The target was a DUF3024 domain-containing protein from Paenibacillus, possibly a single domain of it, and the binder was a nanobody.

Target sequence: MDDFTKKRIQKIMDHYTENAVPEHVKSQMKISYKIRGNHVTLIEERQAFQSDKWVQLPVAQFRMDEKVWKVYWQDSKGKWYYIDDIDPNEDFETQLKIVDEGHNGMFWG

Starting nanobody: QVQLVESGGALVQPGGSLRLSCAASGFILLIARKRWYRQAPGKEREWVAGMSPFSRVTSYEDSVKGRFTISRDDARNTVYLQMNSLKPEDTAVYYCNVLGDQHYWGQGTQVTVSS

This is the structural model for those sequences.
Amino acid sequence: MDDFTKKRIQKIMDHYTENAVPEHVKSQMKISYKIRGNHVTLIEERQAFQSDKWVQLPVAQFRMDEKVWKVYWQDSKGKWYYIDDIDPNEDFETQLKIVDEGHNGMFWG
Amino acid sequence: QVQLVESGGALVQPGGSLRLSCAASGFILLIARKRWYRQAPGKEREWVAGMSPFSRVTSYEDSVKGRFTISRDDARNTVYLQMNSLKPEDTAVYYCNVLGDQHYWGQGTQVTVSS
Repeated sequence: MDDFTKKRIQKIMDHYTENAVPEHVKSQMKISYKIRGNHVTLIEERQAFQSDKWVQLPVAQFRMDEKVWKVYWQDSKGKWYYIDDIDPNEDFETQLKIVDEGHNGMFWG
Repeated sequence: QVQLVESGGALVQPGGSLRLSCAASGFILLIARKRWYRQAPGKEREWVAGMSPFSRVTSYEDSVKGRFTISRDDARNTVYLQMNSLKPEDTAVYYCNVLGDQHYWGQGTQVTVSS
């Protein structure tokens, strides 16, 4: 994606992830994101229950295709699938809201 | 050590209500992805309800929407499933699940809905 769009997405995602977790648990858990090309990946990170290591649990991936954002979910084997019942949309924040709200348990679950 | 213990399963008449509990130890439930599953005799285990970290999102399988409510008590490190308007089709062993580095399961609690 171009630099202007990337900076806009970074601003949106920085704000979202900074405000996603209550302050008193931020040492044990955070919400983060990665941008690679036209892909924005939303990630839940937390300490493993039985070790000192942090684990990353992907939540959703937003893919830009011809100026619209498509929403993908990840199966148990790590493969990403397009979600048919979430329409592509030019507005990234609309897609982020759908994921934030969980979409009938598909995300966060 | 991570442990989940379900309780509250019982025999109840159709239309009745039950509240299941899942007490957790060895981690903080608030920051976990929390789920209820159930398994009827001869059937595969199925997802029933889920609660995101910090309860930002709750979600339900279609057949239980409006009848079941997932909730939590942080002081007791416990997640609940309130089950109302119970039907014979709700008869199953109910399991608590959390996702950490792997899935952790409780032993299950039996719910039987029968006249």

The site combined helix residues (Y16, D100, E101), strand residues (M29, E44, R46, Q47) and loops bearing P22, V25, F49, W108 and G109. Initially the nanobody's CDR1 reached target V25, E44, F49, W108 and G109, CDR2 lay against the hydrophobic patch from V21 to M29 and the acidic D100 and E101, and CDR3 met R46 and F49. Numbering is sequential along each chain, with no antibody scheme applied. All structures and binding effects here were computed, not measured in a laboratory. Each variant was built from and compared with the incumbent, the best design up to that point.

The first variant, I28->K in CDR1, increased predicted affinity. Both side chains only grazed target Q28, so direct contact did not explain the gain, though lysine may suit such a marginal position better than a hydrophobic residue. Elsewhere, binder A32 gained packing on target F49 and binder W47 and S59 on target N104, while binder F54 lost target V21 and P22. This variant became the incumbent.

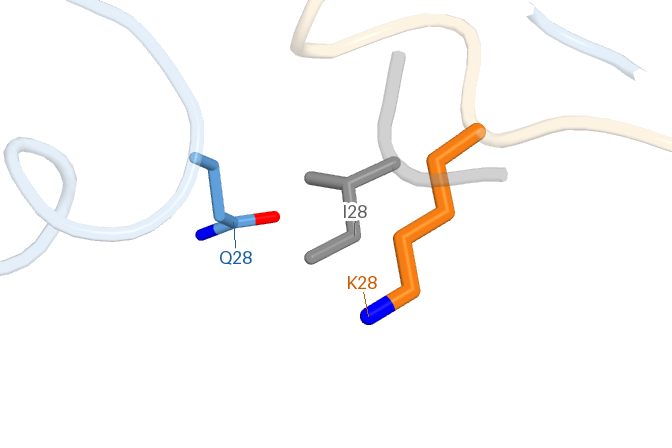
I28->K beside target Q28, with the old side chain gray, the new one orange and target residues blue. These views use one predicted model apiece and draw its polar contacts as dashes; only those that persist from model to model count as bonds in the text.

I31->Y, also in CDR1, came out behind in the prediction. The isoleucine had packed against target Q28 while its backbone hydrogen-bonded to target R46. The tyrosine variant could not be placed reliably on the target, so poor accommodation of the larger ring was only a possible cause.

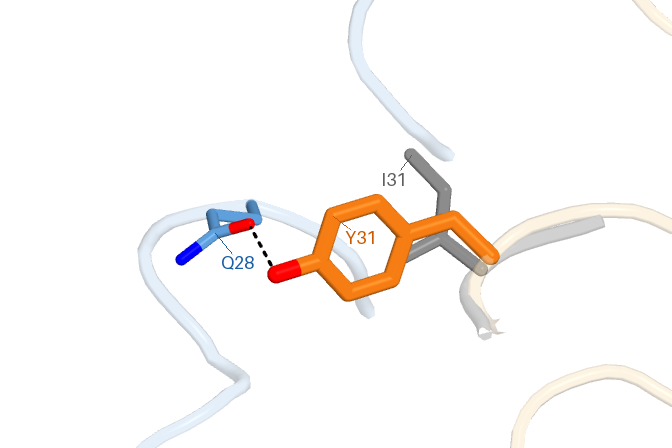
I31->Y near target Q28.

In CDR2, S52->D was predicted to impair binding. The serine had rested against target W108, and the variant's binding geometry was uncertain. A carboxylate is costly to strip of water, which may have made it a poor neighbor for the tryptophan ring.

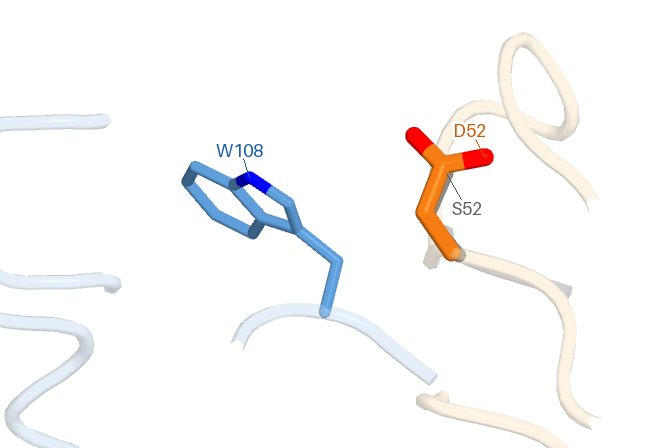
S52->D near target W108.

The predicted effect of A32->R + F54->L was negative. In CDR1, A32 had packed on target F49, and in CDR2, F54 had covered target V25 and M29. One replacement introduced bulk and charge beside an aromatic ring, and the other shrank a hydrophobic side chain. No dependable complex emerged, and their effects could not be separated.

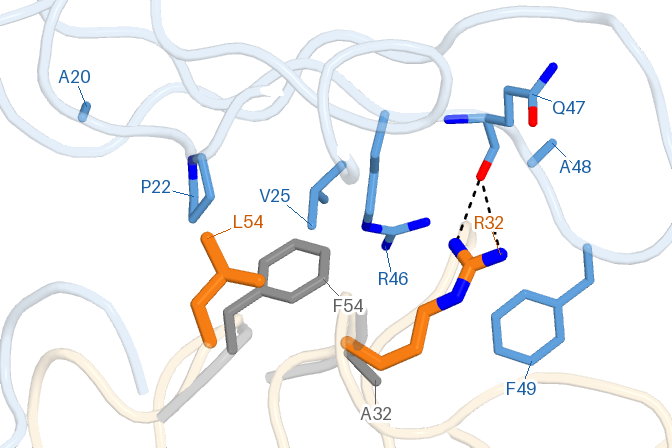
A32->R + F54->L, with target residues including P22, V25, R46 and F49.

G100->K + Y104->E in CDR3 ranked far lower. The glycine had lain just within reach of target R46, F49 and L57, and the tyrosine had packed on F49. The variant's placement was unresolved. Lysine might have been repelled by R46, and glutamate removed an aromatic partner for F49, but neither could be blamed individually.

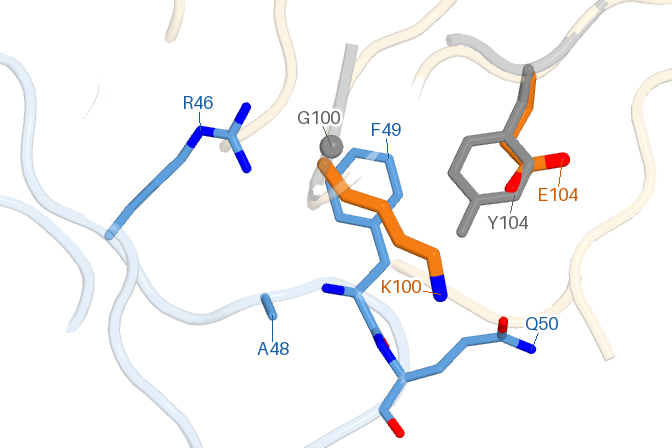
G100->K + Y104->E laid onto the incumbent's pose, with target R46, A48, F49 and Q50.

S52->G left predicted affinity about the same. The serine's packing on target W108 gave way to faint contact with W108 and G109. Binder F54 recovered target V21 and P22 and binder V57 reached target G102, while binder W47 lost target N104. The serine hydroxyl thus appeared dispensable, but the incumbent was kept.

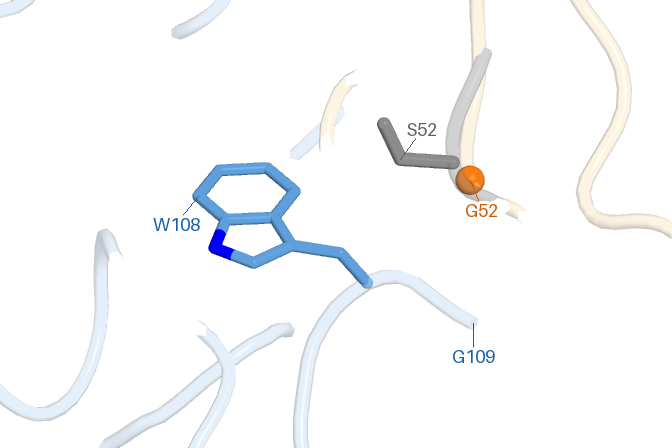
S52->G beside target W108 and G109.

With I31->F, predicted affinity decreased. The phenylalanine preserved the packing on target Q28 and the backbone hydrogen bond to target R46, and added target V25, while binder S59 lost target N104. These contacts did not clearly explain the decline. Together with the tyrosine result, it suggested that an aromatic ring fitted here less well than a branched aliphatic side chain.

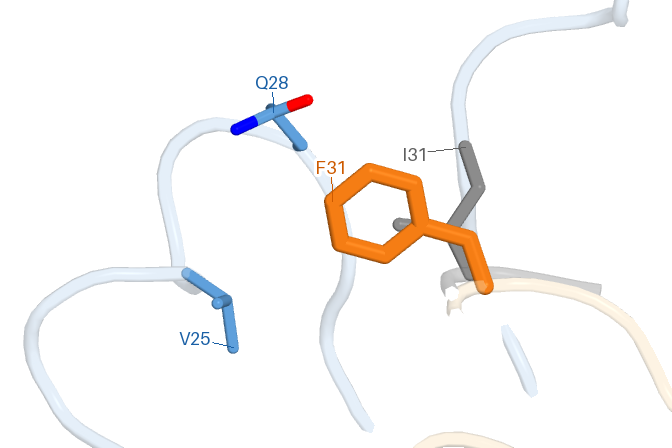
I31->F beside target V25 and Q28.

I31->V + R56->K came out roughly level in the prediction. The valine still packed on target Q28 but lacked the backbone hydrogen bond to target R46. In CDR2, the lysine maintained the arginine's salt bridge to target D100 and packed on D100 and W108. Binder F54 and V57 gained contacts, whereas binder W47 and S59 lost contacts around target N104 and G105. The conservative pair seemed tolerated, though opposing effects could have cancelled, and it was not adopted.

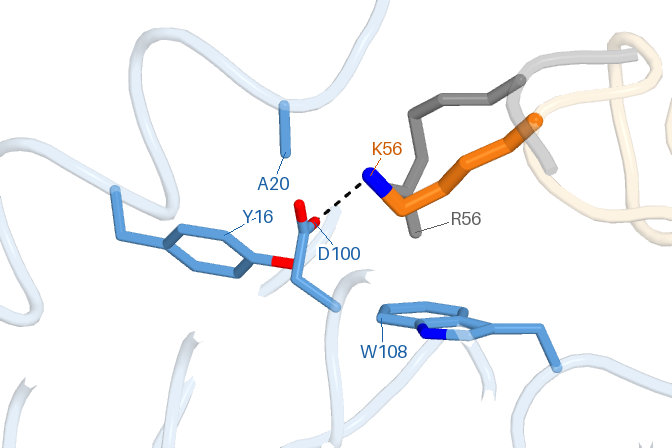
R56->K, with target Y16, A20, D100 and W108.

The predicted effect of L99->I in CDR3 was essentially neutral. Either residue hydrogen-bonded to target R46 through its backbone. An interaction made by the main chain could plausibly survive a change in side-chain branching. The incumbent kept its leucine.

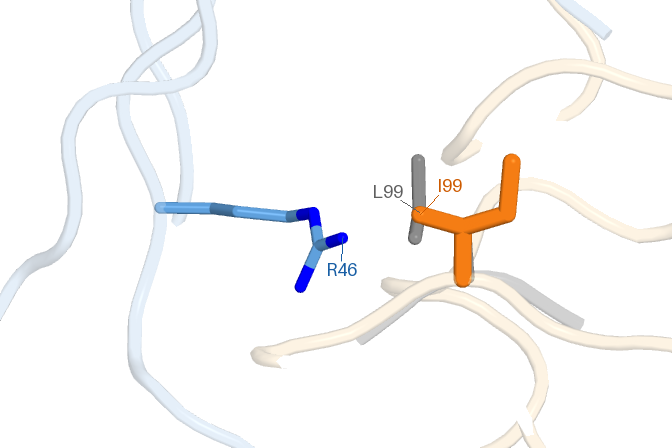
L99->I beside target R46.

R33->K in CDR1 ranked lower. The arginine had formed a salt bridge with target E44 and packed on target W108, and the lysine variant gave no trustworthy arrangement. Positive charge alone was apparently insufficient. Arginine's longer reach and flat guanidinium group may have let it serve the carboxylate and the aromatic ring at once.

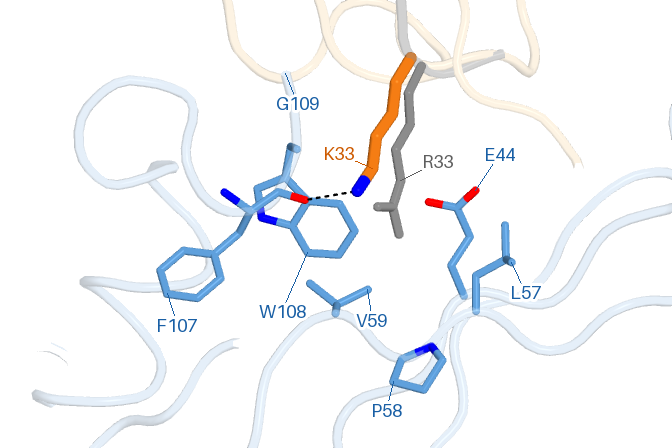
R33->K, with target residues including E44, W108 and G109.

G100->E was predicted to impair binding. The glycine had only skirted target R46, F49 and L57, and although glutamate could in principle pair with R46, the modelled complex was too uncertain to show this. Both charged residues tried here had now come out behind, lysine as part of a pair, hinting that charge was unwelcome beside F49.

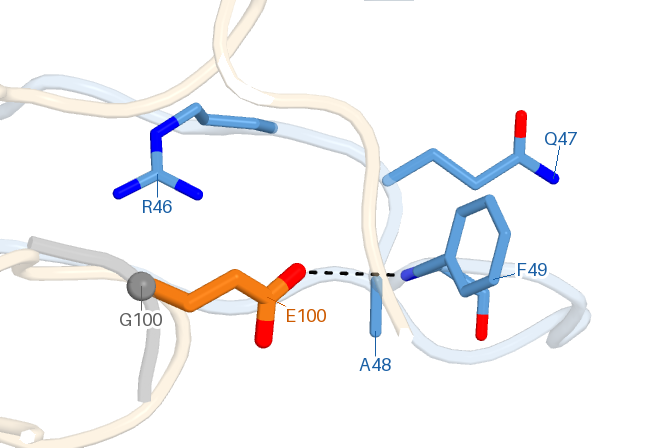
G100->E near target R46, Q47, A48 and F49.

For S52->L + F54->V, both in CDR2, predicted affinity decreased. The serine had contacted target W108, and the phenylalanine target V25 and M29. The new contacts could not be established. Leucine may have crowded W108, or valine may have been too short for the hydrophobic patch, and the pair did not distinguish these possibilities.

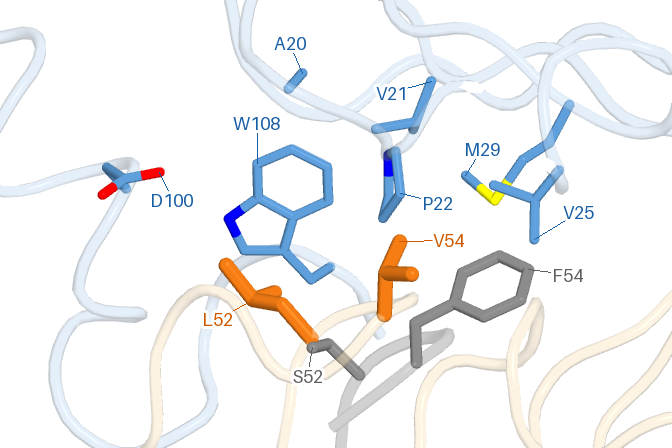
S52->L + F54->V, with target residues including P22, V25, M29 and W108.

V98->I in CDR3 came out behind in the prediction. Both residues packed on target F49, and no other contact changed. The contacts therefore left the result unexplained, although the extra carbon may have fitted awkwardly.

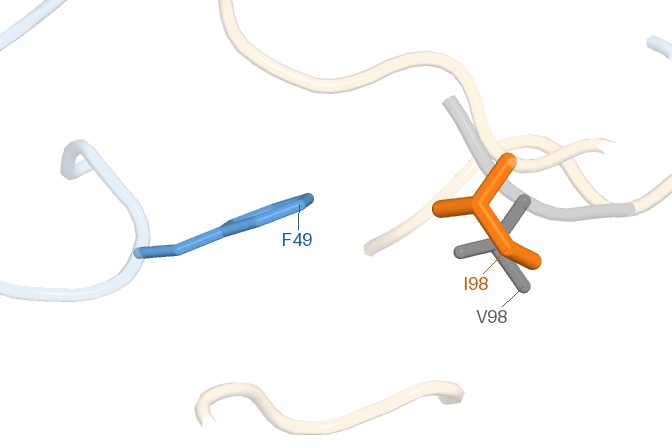
V98->I beside target F49.

In CDR1, F27->W had a negative predicted effect. The phenylalanine had packed against target F49, while the tryptophan variant had no well-defined position on the target. The larger indole may not have fitted the same space, despite being aromatic too.

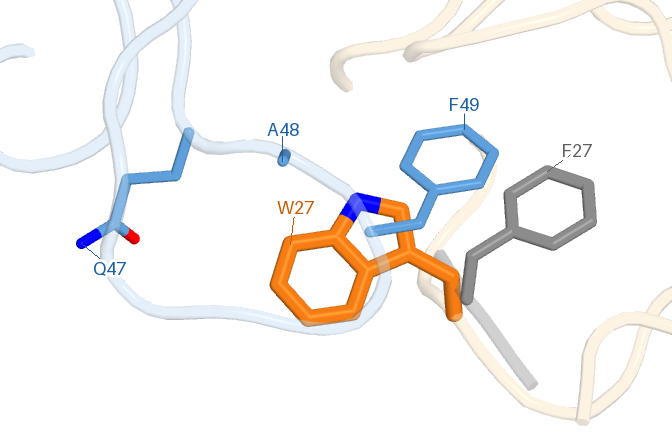
F27->W near target Q47, A48 and F49.

G100->Y was predicted to improve binding. Where glycine had made only glancing contact, tyrosine packed on target R46 and F49, hydrogen-bonded through its own backbone to R46, and made a hydrogen bond to the backbone of target Q47. An uncharged ring can lie against both arginine and phenylalanine, which may explain why it fared differently from glutamate.

Binder F54 also regained target V21 and P22. The gain came despite binder A32 and V98 losing target F49, binder V2 losing target Q50, and binder R33 sitting close to the like charge of target R46. This variant, still carrying K28, became the incumbent.

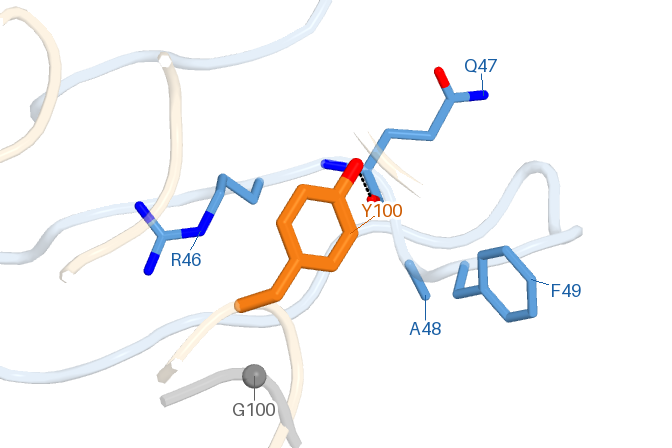
G100->Y beside target R46, Q47, A48 and F49.

F54->L + V57->L in CDR2 ranked higher. Binder L54 kept the packing on target P22, V25 and M29 but gave up V21. Binder L57 retained the valine's contact with target E101 and extended to W108. Binder I31 gained target M29 and binder P53 gained target W108, while binder W47 and S59 lost their contacts with target G105.

Closer packing around M29 and W108 may have driven the gain, but neither replacement was tested alone. F54->L had earlier come out behind alongside A32->R, so its outcome evidently depended on the accompanying changes. Both leucines were carried forward.

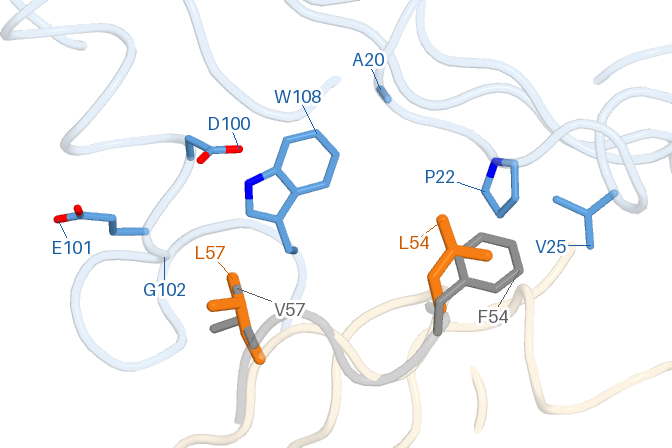
F54->L + V57->L, with target residues including P22, V25, E101 and W108.

The best design overall carried I28->K + F54->L + V57->L + G100->Y. It ranked far higher than the starting nanobody in the prediction, and its interface was modelled with confidence.

Final nanobody: QVQLVESGGALVQPGGSLRLSCAASGFKLLIARKRWYRQAPGKEREWVAGMSPLSRLTSYEDSVKGRFTISRDDARNTVYLQMNSLKPEDTAVYYCNVLYDQHYWGQGTQVTVSS

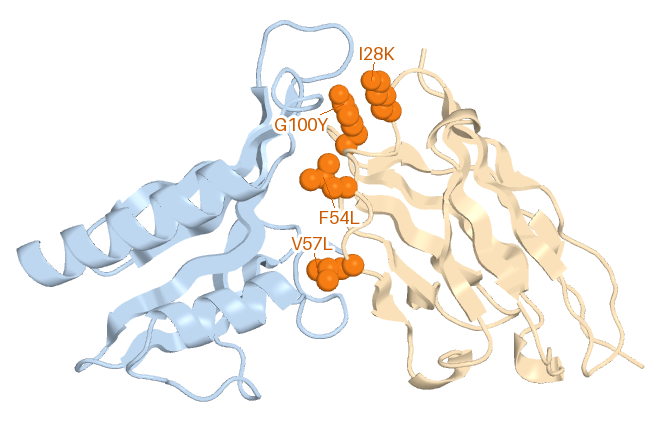
The whole final complex, with the target pale blue, the binder pale orange and the side chains that differ from the start as orange spheres.

Against this target, the predictions favored an uncharged aromatic residue at binder position 100, where tyrosine packed on target R46 and F49 and hydrogen-bonded to the backbone of Q47. Binder V2, F27 and D101 also met F49, and the backbones of binder I31 and L99 held R46. Around target P22, V25, M29 and W108, the favored arrangement was hydrophobic, with isoleucine at binder 31, proline at 53 and leucines together at 54 and 57, plus a small, uncharged serine or glycine at 52.

The predictions also favored arginine at binder 33 for target E44 and W108, and lysine over isoleucine at the peripheral position 28. A basic residue at binder 56 paired with target D100, and binder R35, never varied, hydrogen-bonded to the backbone of target G109. The replacements to avoid, on these predictions, were aromatic rings at binder 31, acids at 52 or 100, lysine at 33, and the enlargements F27->W and V98->I. A32->R, S52->L, F54->V, G100->K and Y104->E were disfavored only within pairs, so their individual costs remained uncertain.